The target is an XRE-family transcriptional regulator from Actinomycetota, or possibly one domain of it.

Target sequence: MSGSLDTPLVGRSSAQGRSNRVRTTRTALGMTQAELADAVEVTRQTVVAVEAGNYAPSVYLALAIAHRLGRSVEELFGPAGAPSRPDSHPATEVRT

The site combines a helical surface, which includes Arg23, Arg44 and Gln45, with a strand running from Ala91 to Arg95. Facing it is a 64-residue minibinder with three strands and a helix.

Starting binder: PERYYLVLQRRDDDGKWYVYTFFIIDNGPLLPKEAFFLFELRFDSEEEAAAAHRRVVELLRAAQ

The two are predicted to dock like this:
Amino acid sequence: MSGSLDTPLVGRSSAQGRSNRVRTTRTALGMTQAELADAVEVTRQTVVAVEAGNYAPSVYLALAIAHRLGRSVEELFGPAGAPSRPDSHPATEVRT
Amino acid sequence: PERYYLVLQRRDDDGKWYVYTFFIIDNGPLLPKEAFFLFELRFDSEEEAAAAHRRVVELLRAAQ
Repeated sequence: MSGSLDTPLVGRSSAQGRSNRVRTTRTALGMTQAELADAVEVTRQTVVAVEAGNYAPSVYLALAIAHRLGRSVEELFGPAGAPSRPDSHPATEVRT
Repeated sequence: PERYYLVLQRRDDDGKWYVYTFFIIDNGPLLPKEAFFLFELRFDSEEEAAAAHRRVVELLRAAQ
């Protein structure tokens, strides 16, 4: 029996986000998503979306996050040159 | 501007499995995207979260 094929809904069963180091850096500092969110004045769920890489923050939000985590925007969001691996997670976009 | 729902499935700080739904407004490459949180679901297992992910996508597509 073969694996599942695309269905109208399955054509978007997951999407790879663009990796970044926000989650790794935040957790290394012992900071919760809620604490980072409070510090940069967004919701916890906004932090989740940024960490997942499926939502690109504004430049101002990216700078605020970088400042709070003690890293540069390039260190957090730039091309991979560090040893950490990009995380992947199932994500689906549904057009309205 | 492009508008869409984003459904994310991931394991978070408490070790639980989540399905998040956001509404996204993509204002093009020169302007920031806007993300509006709609709801989240939390599960003890990856399998339950995966099933919920598929179900949320089905419901959103049906509502178009």

All structures and outcomes here come from computational prediction, and real binding may differ.

## Mutant 1: Y5F/F22Y

Could Y5F/F22Y give the binder a tighter hold on the target?

Prediction: No, the hold stays similar. Binder Phe5 keeps tyrosine's backbone pairing with target Val94 and its packing on Thr96. Binder Tyr22 still lies against target Gln45 and Ala49 and adds a hydrogen bond to the Gln45 backbone. The starting design stays.

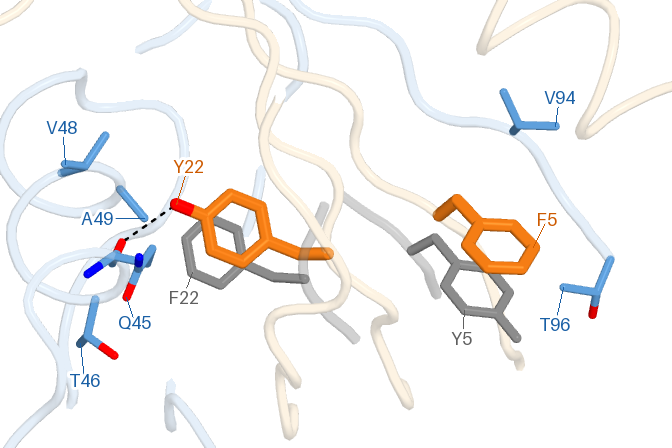
Y5F/F22Y near target Gln45, Ala49, Val94 and Thr96, with old side chains gray, new ones orange and target residues blue. The close-ups each come from a single predicted structure, whose polar contacts are dashed; the discussion ignores those that don't recur across predictions.

## Mutant 2: D12E/F22Y

Is binding better after D12E/F22Y, or not?

Prediction: Better, yes. On the binder's first strand, the longer Glu12 keeps aspartate's salt bridge to target Arg23 and hydrogen bond to Gln33, though it nears the like-charged Glu51. Tyr22 again bonds to the target backbone. Binder Asp13 gains a salt bridge to Arg23 but loses its hydrogen bond to Gln33, and binder Tyr20 loses one to target Arg44. Neither mutation is tested alone, so they share the credit, and both carry forward.

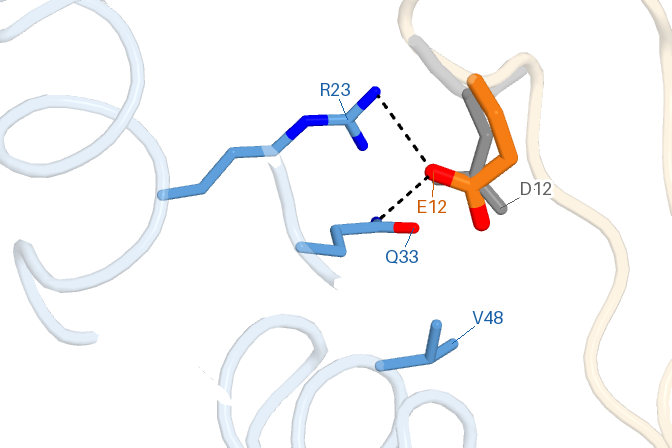
D12E beside target Arg23, Gln33 and Val48.

## Mutant 3: Y5Q

Is Y5Q an improvement or a regression over the best design so far?

Prediction: A large regression, with no reliable binding pose. Glutamine could make the same backbone bonds to target Val94, so the likelier problem is losing the aromatic ring that rests on Thr96.

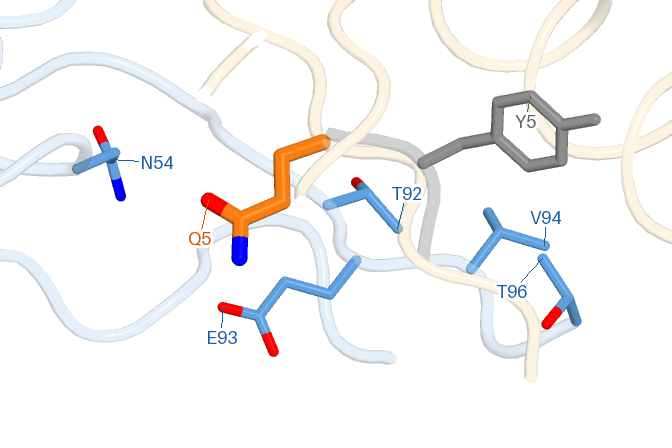
Y5Q overlaid on the earlier pose, near target Val94 and Thr96.

## Mutant 4: Y5F

What does Y5F do to the strength of the complex?

Prediction: Nothing notable. The contacts with target Val94 and Thr96 survive, suggesting that the ring matters more than its hydroxyl. Tyr5 stays.

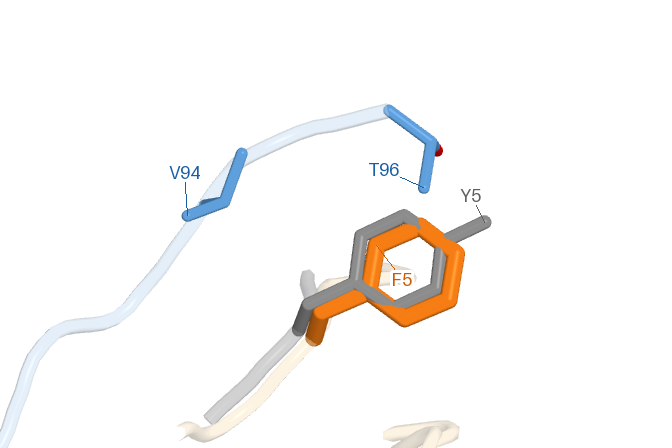
Y5F beside target Val94 and Thr96.

## Mutant 5: L59R

Does the binder bind the target better with L59R?

Prediction: No, about the same. Neither leucine nor arginine at this position on the binder's helix makes lasting contact with the target. Leu59 stays.

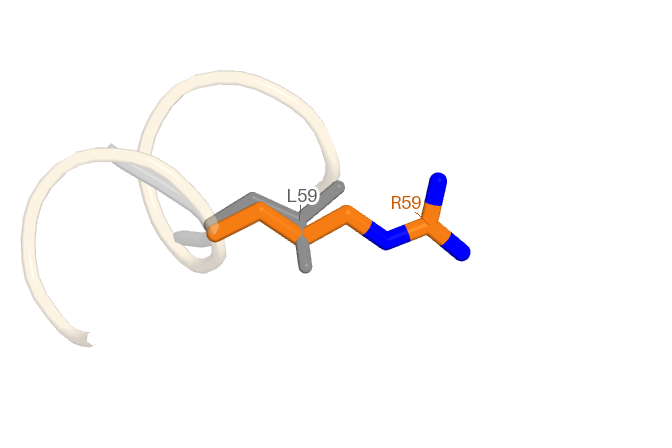
L59R, with no target residue close enough to draw.

## Mutant 6: E40R

How does E40R affect complex formation?

Prediction: Complex formation is strongly disfavored, and no dependable pose emerges. Glu40, on the binder's third strand, forms a salt bridge with target Arg44. Reversing its charge probably turns attraction into repulsion.

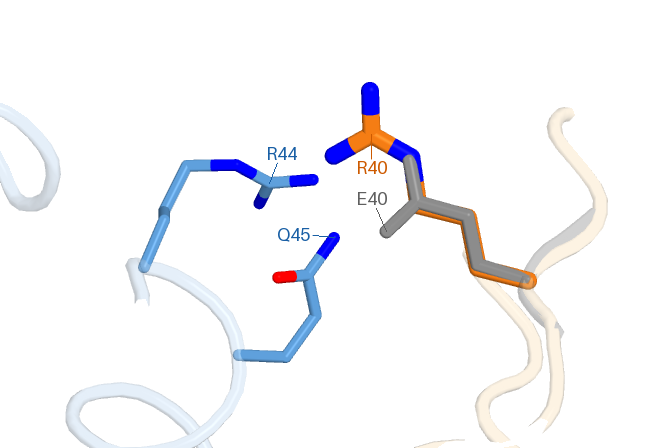
E40R overlaid on the earlier pose, near target Arg44 and Gln45.

## Mutant 7: R10E

Could R10E tighten the binder's hold?

Prediction: No, a far looser hold, with no settled placement. Binder Arg10 pairs with target Glu51 and packs against His89 and Arg23, despite sharing the latter's charge. Glutamate might seem to suit Arg23, but it gives up the salt bridge and would probably repel Glu51.

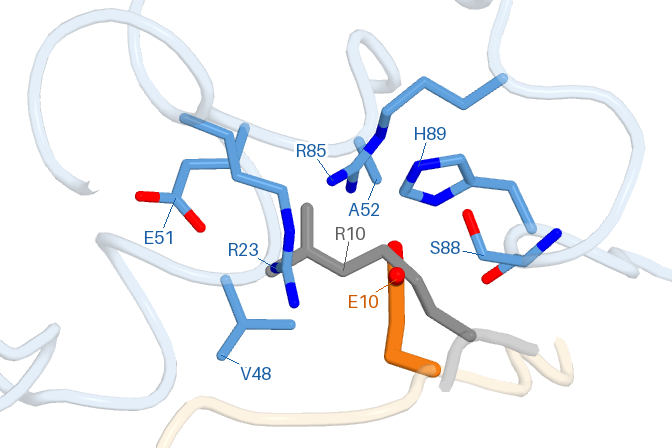
R10E among target Arg23, Glu51 and His89.

## Mutant 8: V7L/Y20M

Is binding better after V7L/Y20M, or not?

Prediction: Not. It's much worse, and the binder cannot be placed with confidence. Binder Val7 pairs its backbone with target Thr92, while binder Tyr20 covers target Val48. Leucine favors strands less than valine does, and methionine lacks a flat ring, so either could be responsible.

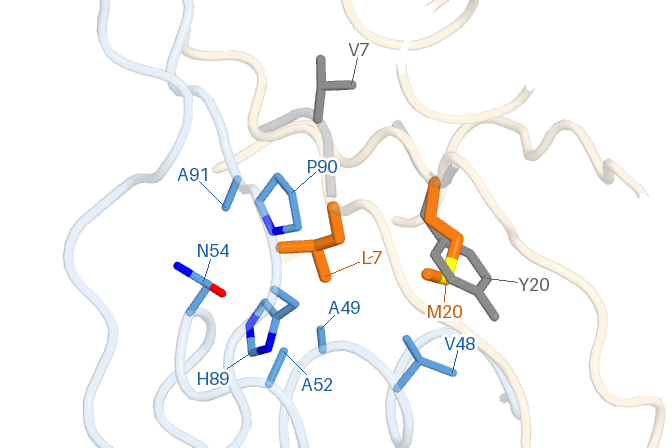
V7L/Y20M overlaid on the earlier pose, near target Val48, Pro90 and Ala91.

## Mutant 9: D13Q

Is D13Q an improvement or a regression?

Prediction: A large regression, leaving the pose uncertain. From a binder loop, Asp13 forms salt bridges with both target Arg23 and Arg26. Neutral glutamine can form neither, which likely explains the loss.

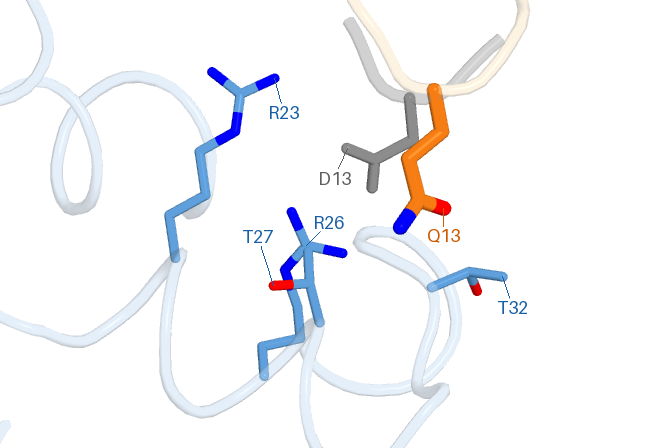
D13Q overlaid on the earlier pose, near target Arg23 and Arg26.

## Mutant 10: L8N

What does L8N do to the strength of the complex?

Prediction: Weakens it greatly, and no convincing pose remains. Leu8, on the binder's first strand, nestles against target Ala52 and His89. The shorter, polar asparagine probably fills that space poorly and is costly to bury.

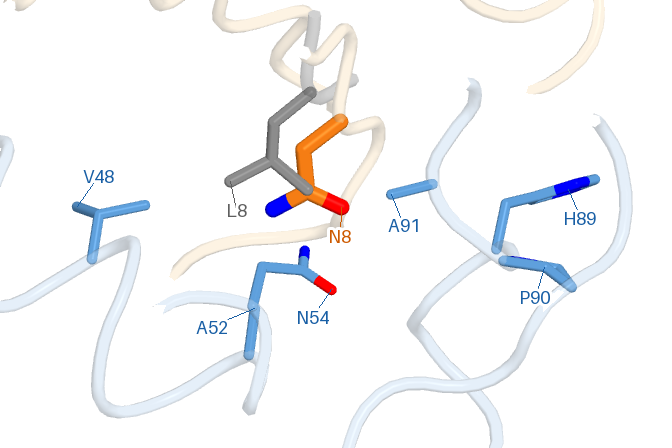
L8N near target Ala52 and His89.

## Mutant 11: E40Y

Does the binder bind better with E40Y?

Prediction: No, far worse, without a trustworthy pose. Tyrosine removes the salt bridge to target Arg44 without adding a positive charge. Taken with E40R, this suggests that the acid itself is needed.

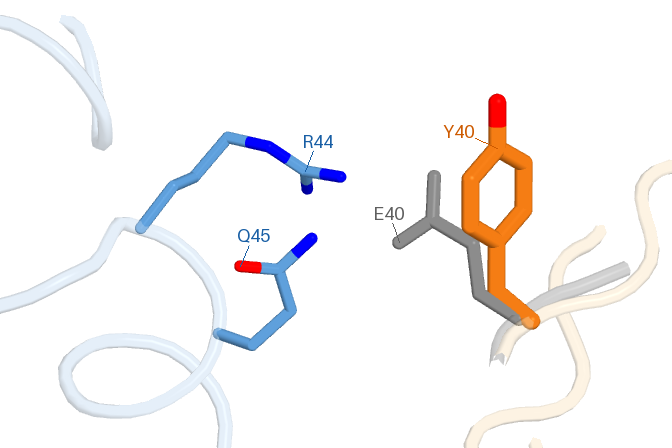
E40Y overlaid on the earlier pose, near target Arg44 and Gln45.

## Mutant 12: A35L

How does A35L affect complex formation?

Prediction: Complex formation is strongly favored. On the binder's third strand, Ala35 touches only target Tyr55; leucine also reaches Thr46, plausibly filling spare room with nonpolar surface. Elsewhere, binder Leu8 gains contacts with target Asn54 and Ala91, and binder Tyr20 with Gln45, while binder Glu2 and Tyr4 let go of target Arg95. A35L carries forward.

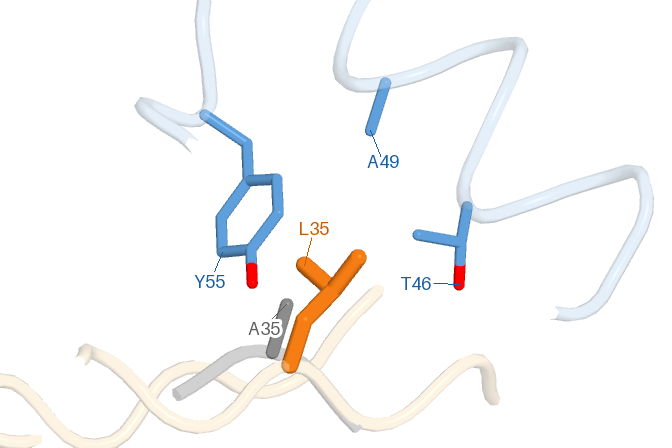
A35L beside target Thr46, Ala49 and Tyr55.

## Mutant 13: Y5F

With Leu35 in place, could Y5F give a tighter hold?

Prediction: Yes, a tighter hold. Phe5 meets target Val94 and Thr96 just as tyrosine does, so the contacts do not explain the gain. The same mutation was neutral earlier, so its effect may depend on the rest of the binder. Y5F carries forward.

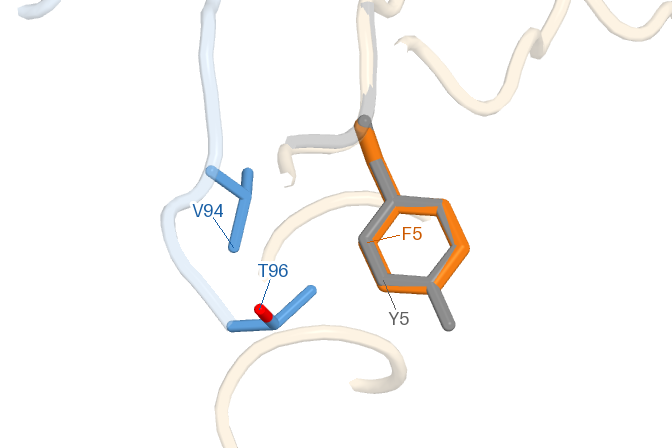
Y5F beside target Val94 and Thr96.

## Mutant 14: Y20F

Is binding better after Y20F, or not?

Prediction: Not. It's worse. Both rings, on the binder's second strand, lie against target Gln45 and Val48. The hydroxyl seems to help, though it has no steady hydrogen bond to the target that would explain why.

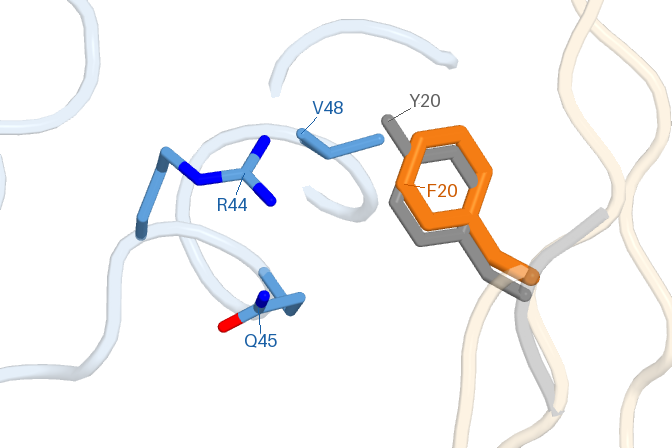
Y20F near target Arg44, Gln45 and Val48.

## Mutant 15: L8F

Is L8F an improvement or a regression?

Prediction: A regression. Phenylalanine keeps leucine's contacts with target Asn54 and Ala91 and adds Val48 and Ala52. However, binder Gln9 shifts its backbone pairing from target Pro90 to His89, and binder Arg10 loses contact with His89. The larger ring may be displacing its neighbors.

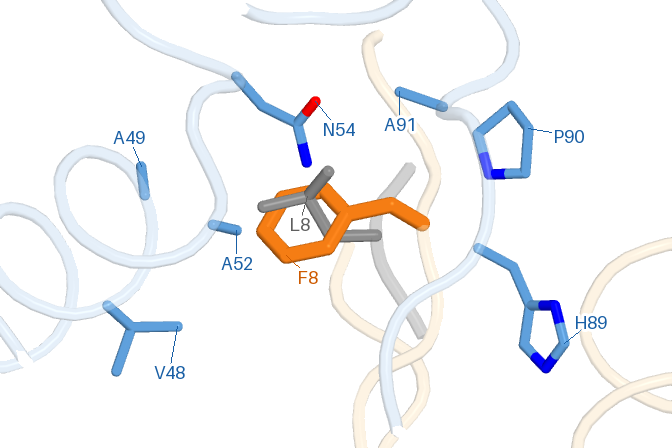
L8F among target Val48, Ala52, Asn54 and Ala91.

## Mutant 16: Q9T/N27H

What does Q9T/N27H do to the strength of the complex?

Prediction: Nothing notable. Binder Thr9 keeps glutamine's backbone bond and packing with target Pro90, and loop position 27 has no lasting target contact either way. Binder Arg10 loses its salt bridge to target Glu51 at no evident cost, so that bridge alone may not explain R10E. Neither mutation is kept.

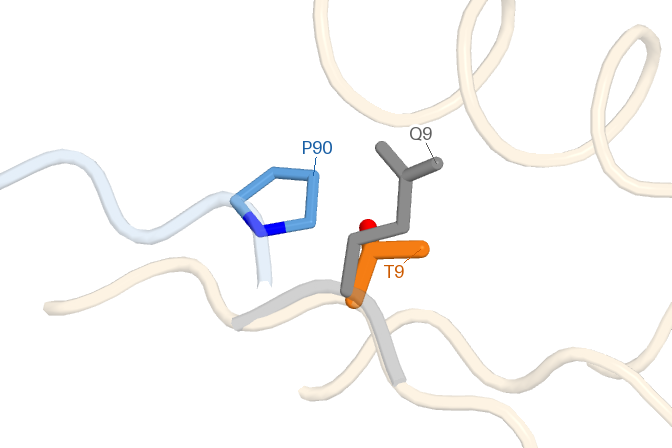
Q9T beside target Pro90.

## Mutant 17: E58D

Does the binder bind better with E58D?

Prediction: No, about the same. This position on the binder's helix keeps its charge, and neither acid steadily touches the target. Glu58 stays.

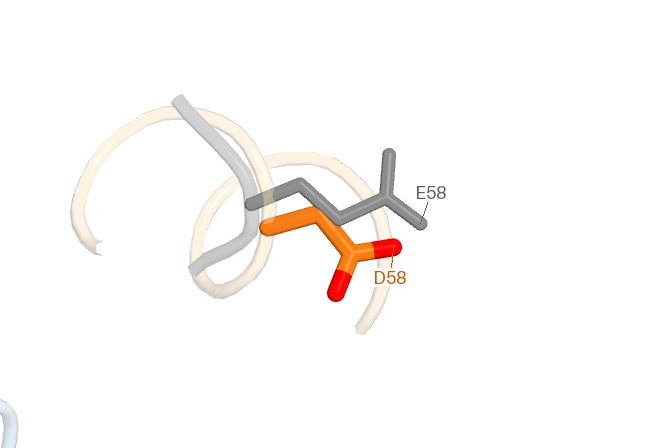
E58D, with no target residue close enough to draw.

## Mutant 18: L8P

How does L8P affect complex formation?

Prediction: Complex formation is strongly disfavored, with no clear pose. Proline replaces the leucine that contacts target Asn54 and Ala91. With its rigid ring and no backbone NH, it probably also distorts the binder strand that pairs with the target.

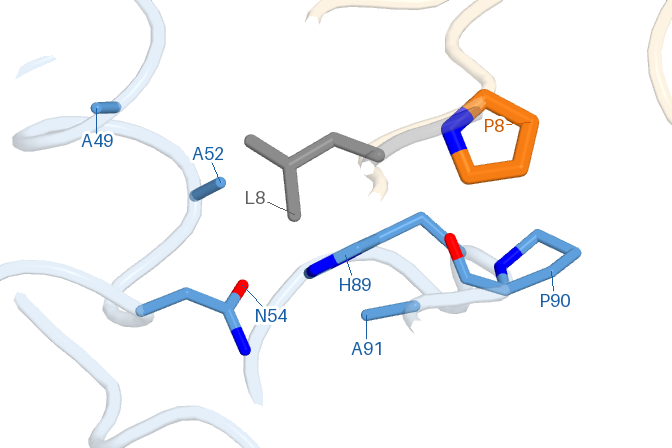
L8P overlaid on the earlier pose, near target Asn54, Pro90 and Ala91.

## Mutant 19: Q9T/S45T

Could Q9T/S45T tighten the binder's hold?

Prediction: No, a looser hold. Binder loop position 45 has no steady target contact before or after, but Thr9 now pairs with target His89 instead of Pro90. Binder Arg10 loses target Glu51 and His89, while binder Arg11 and Trp17 gain target Asp87. The shifted pairing recalls L8F and may be the cost, though neither mutation can be singled out.

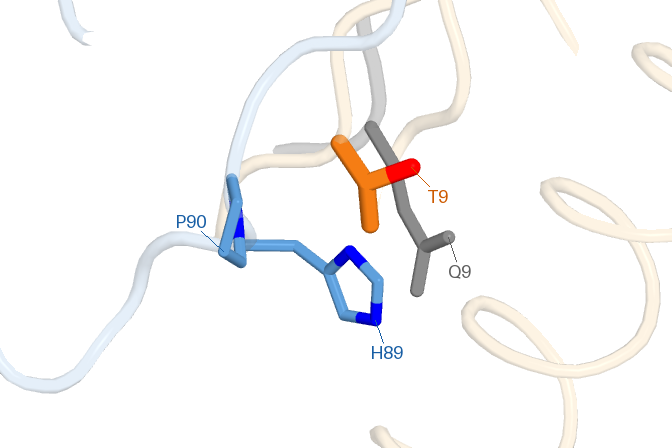
Q9T beside target His89 and Pro90.

## What the target wants

The best design overall is mutant 13, carrying Y5F/D12E/F22Y/A35L. It is predicted to bind far better than the start, with a confidently modelled interface.

Final binder: PERYFLVLQRREDDGKWYVYTYFIIDNGPLLPKELFFLFELRFDSEEEAAAAHRRVVELLRAAQ

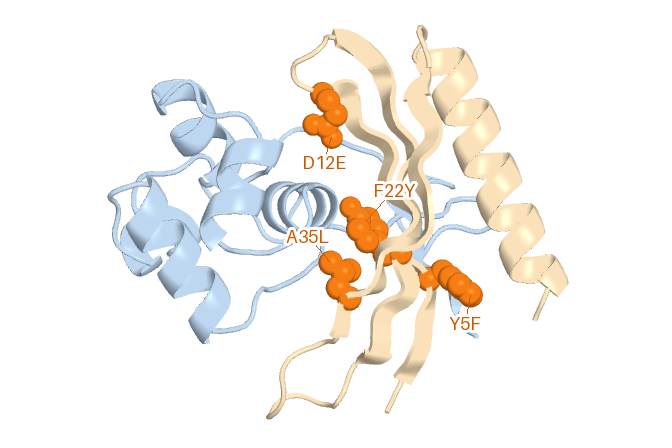
The final complex, target pale blue and binder pale orange, with side chains changed from the start as orange spheres.

The predictions favor a first binder strand whose residues 5, 7 and 9 pair with the backbone of target Val94, Thr92 and Pro90. Along it, they prefer an aromatic ring at 5, phenylalanine in the final design, and leucine at 8. Leucine at 35, against target Thr46 and Tyr55, gives the largest predicted gain. Tyrosine is preferred at 20, and Glu12 and Tyr22 are supported as a pair.

They also favor matched charges: binder Asp13 facing target Arg23 and Arg26, binder Glu40 facing Arg44, and binder Arg10 near Glu51. They argue against removing or reversing those charges, against glutamine at 5, against polar, bulkier or proline replacements at 8, and against changes that shift the strand pairing away from Pro90.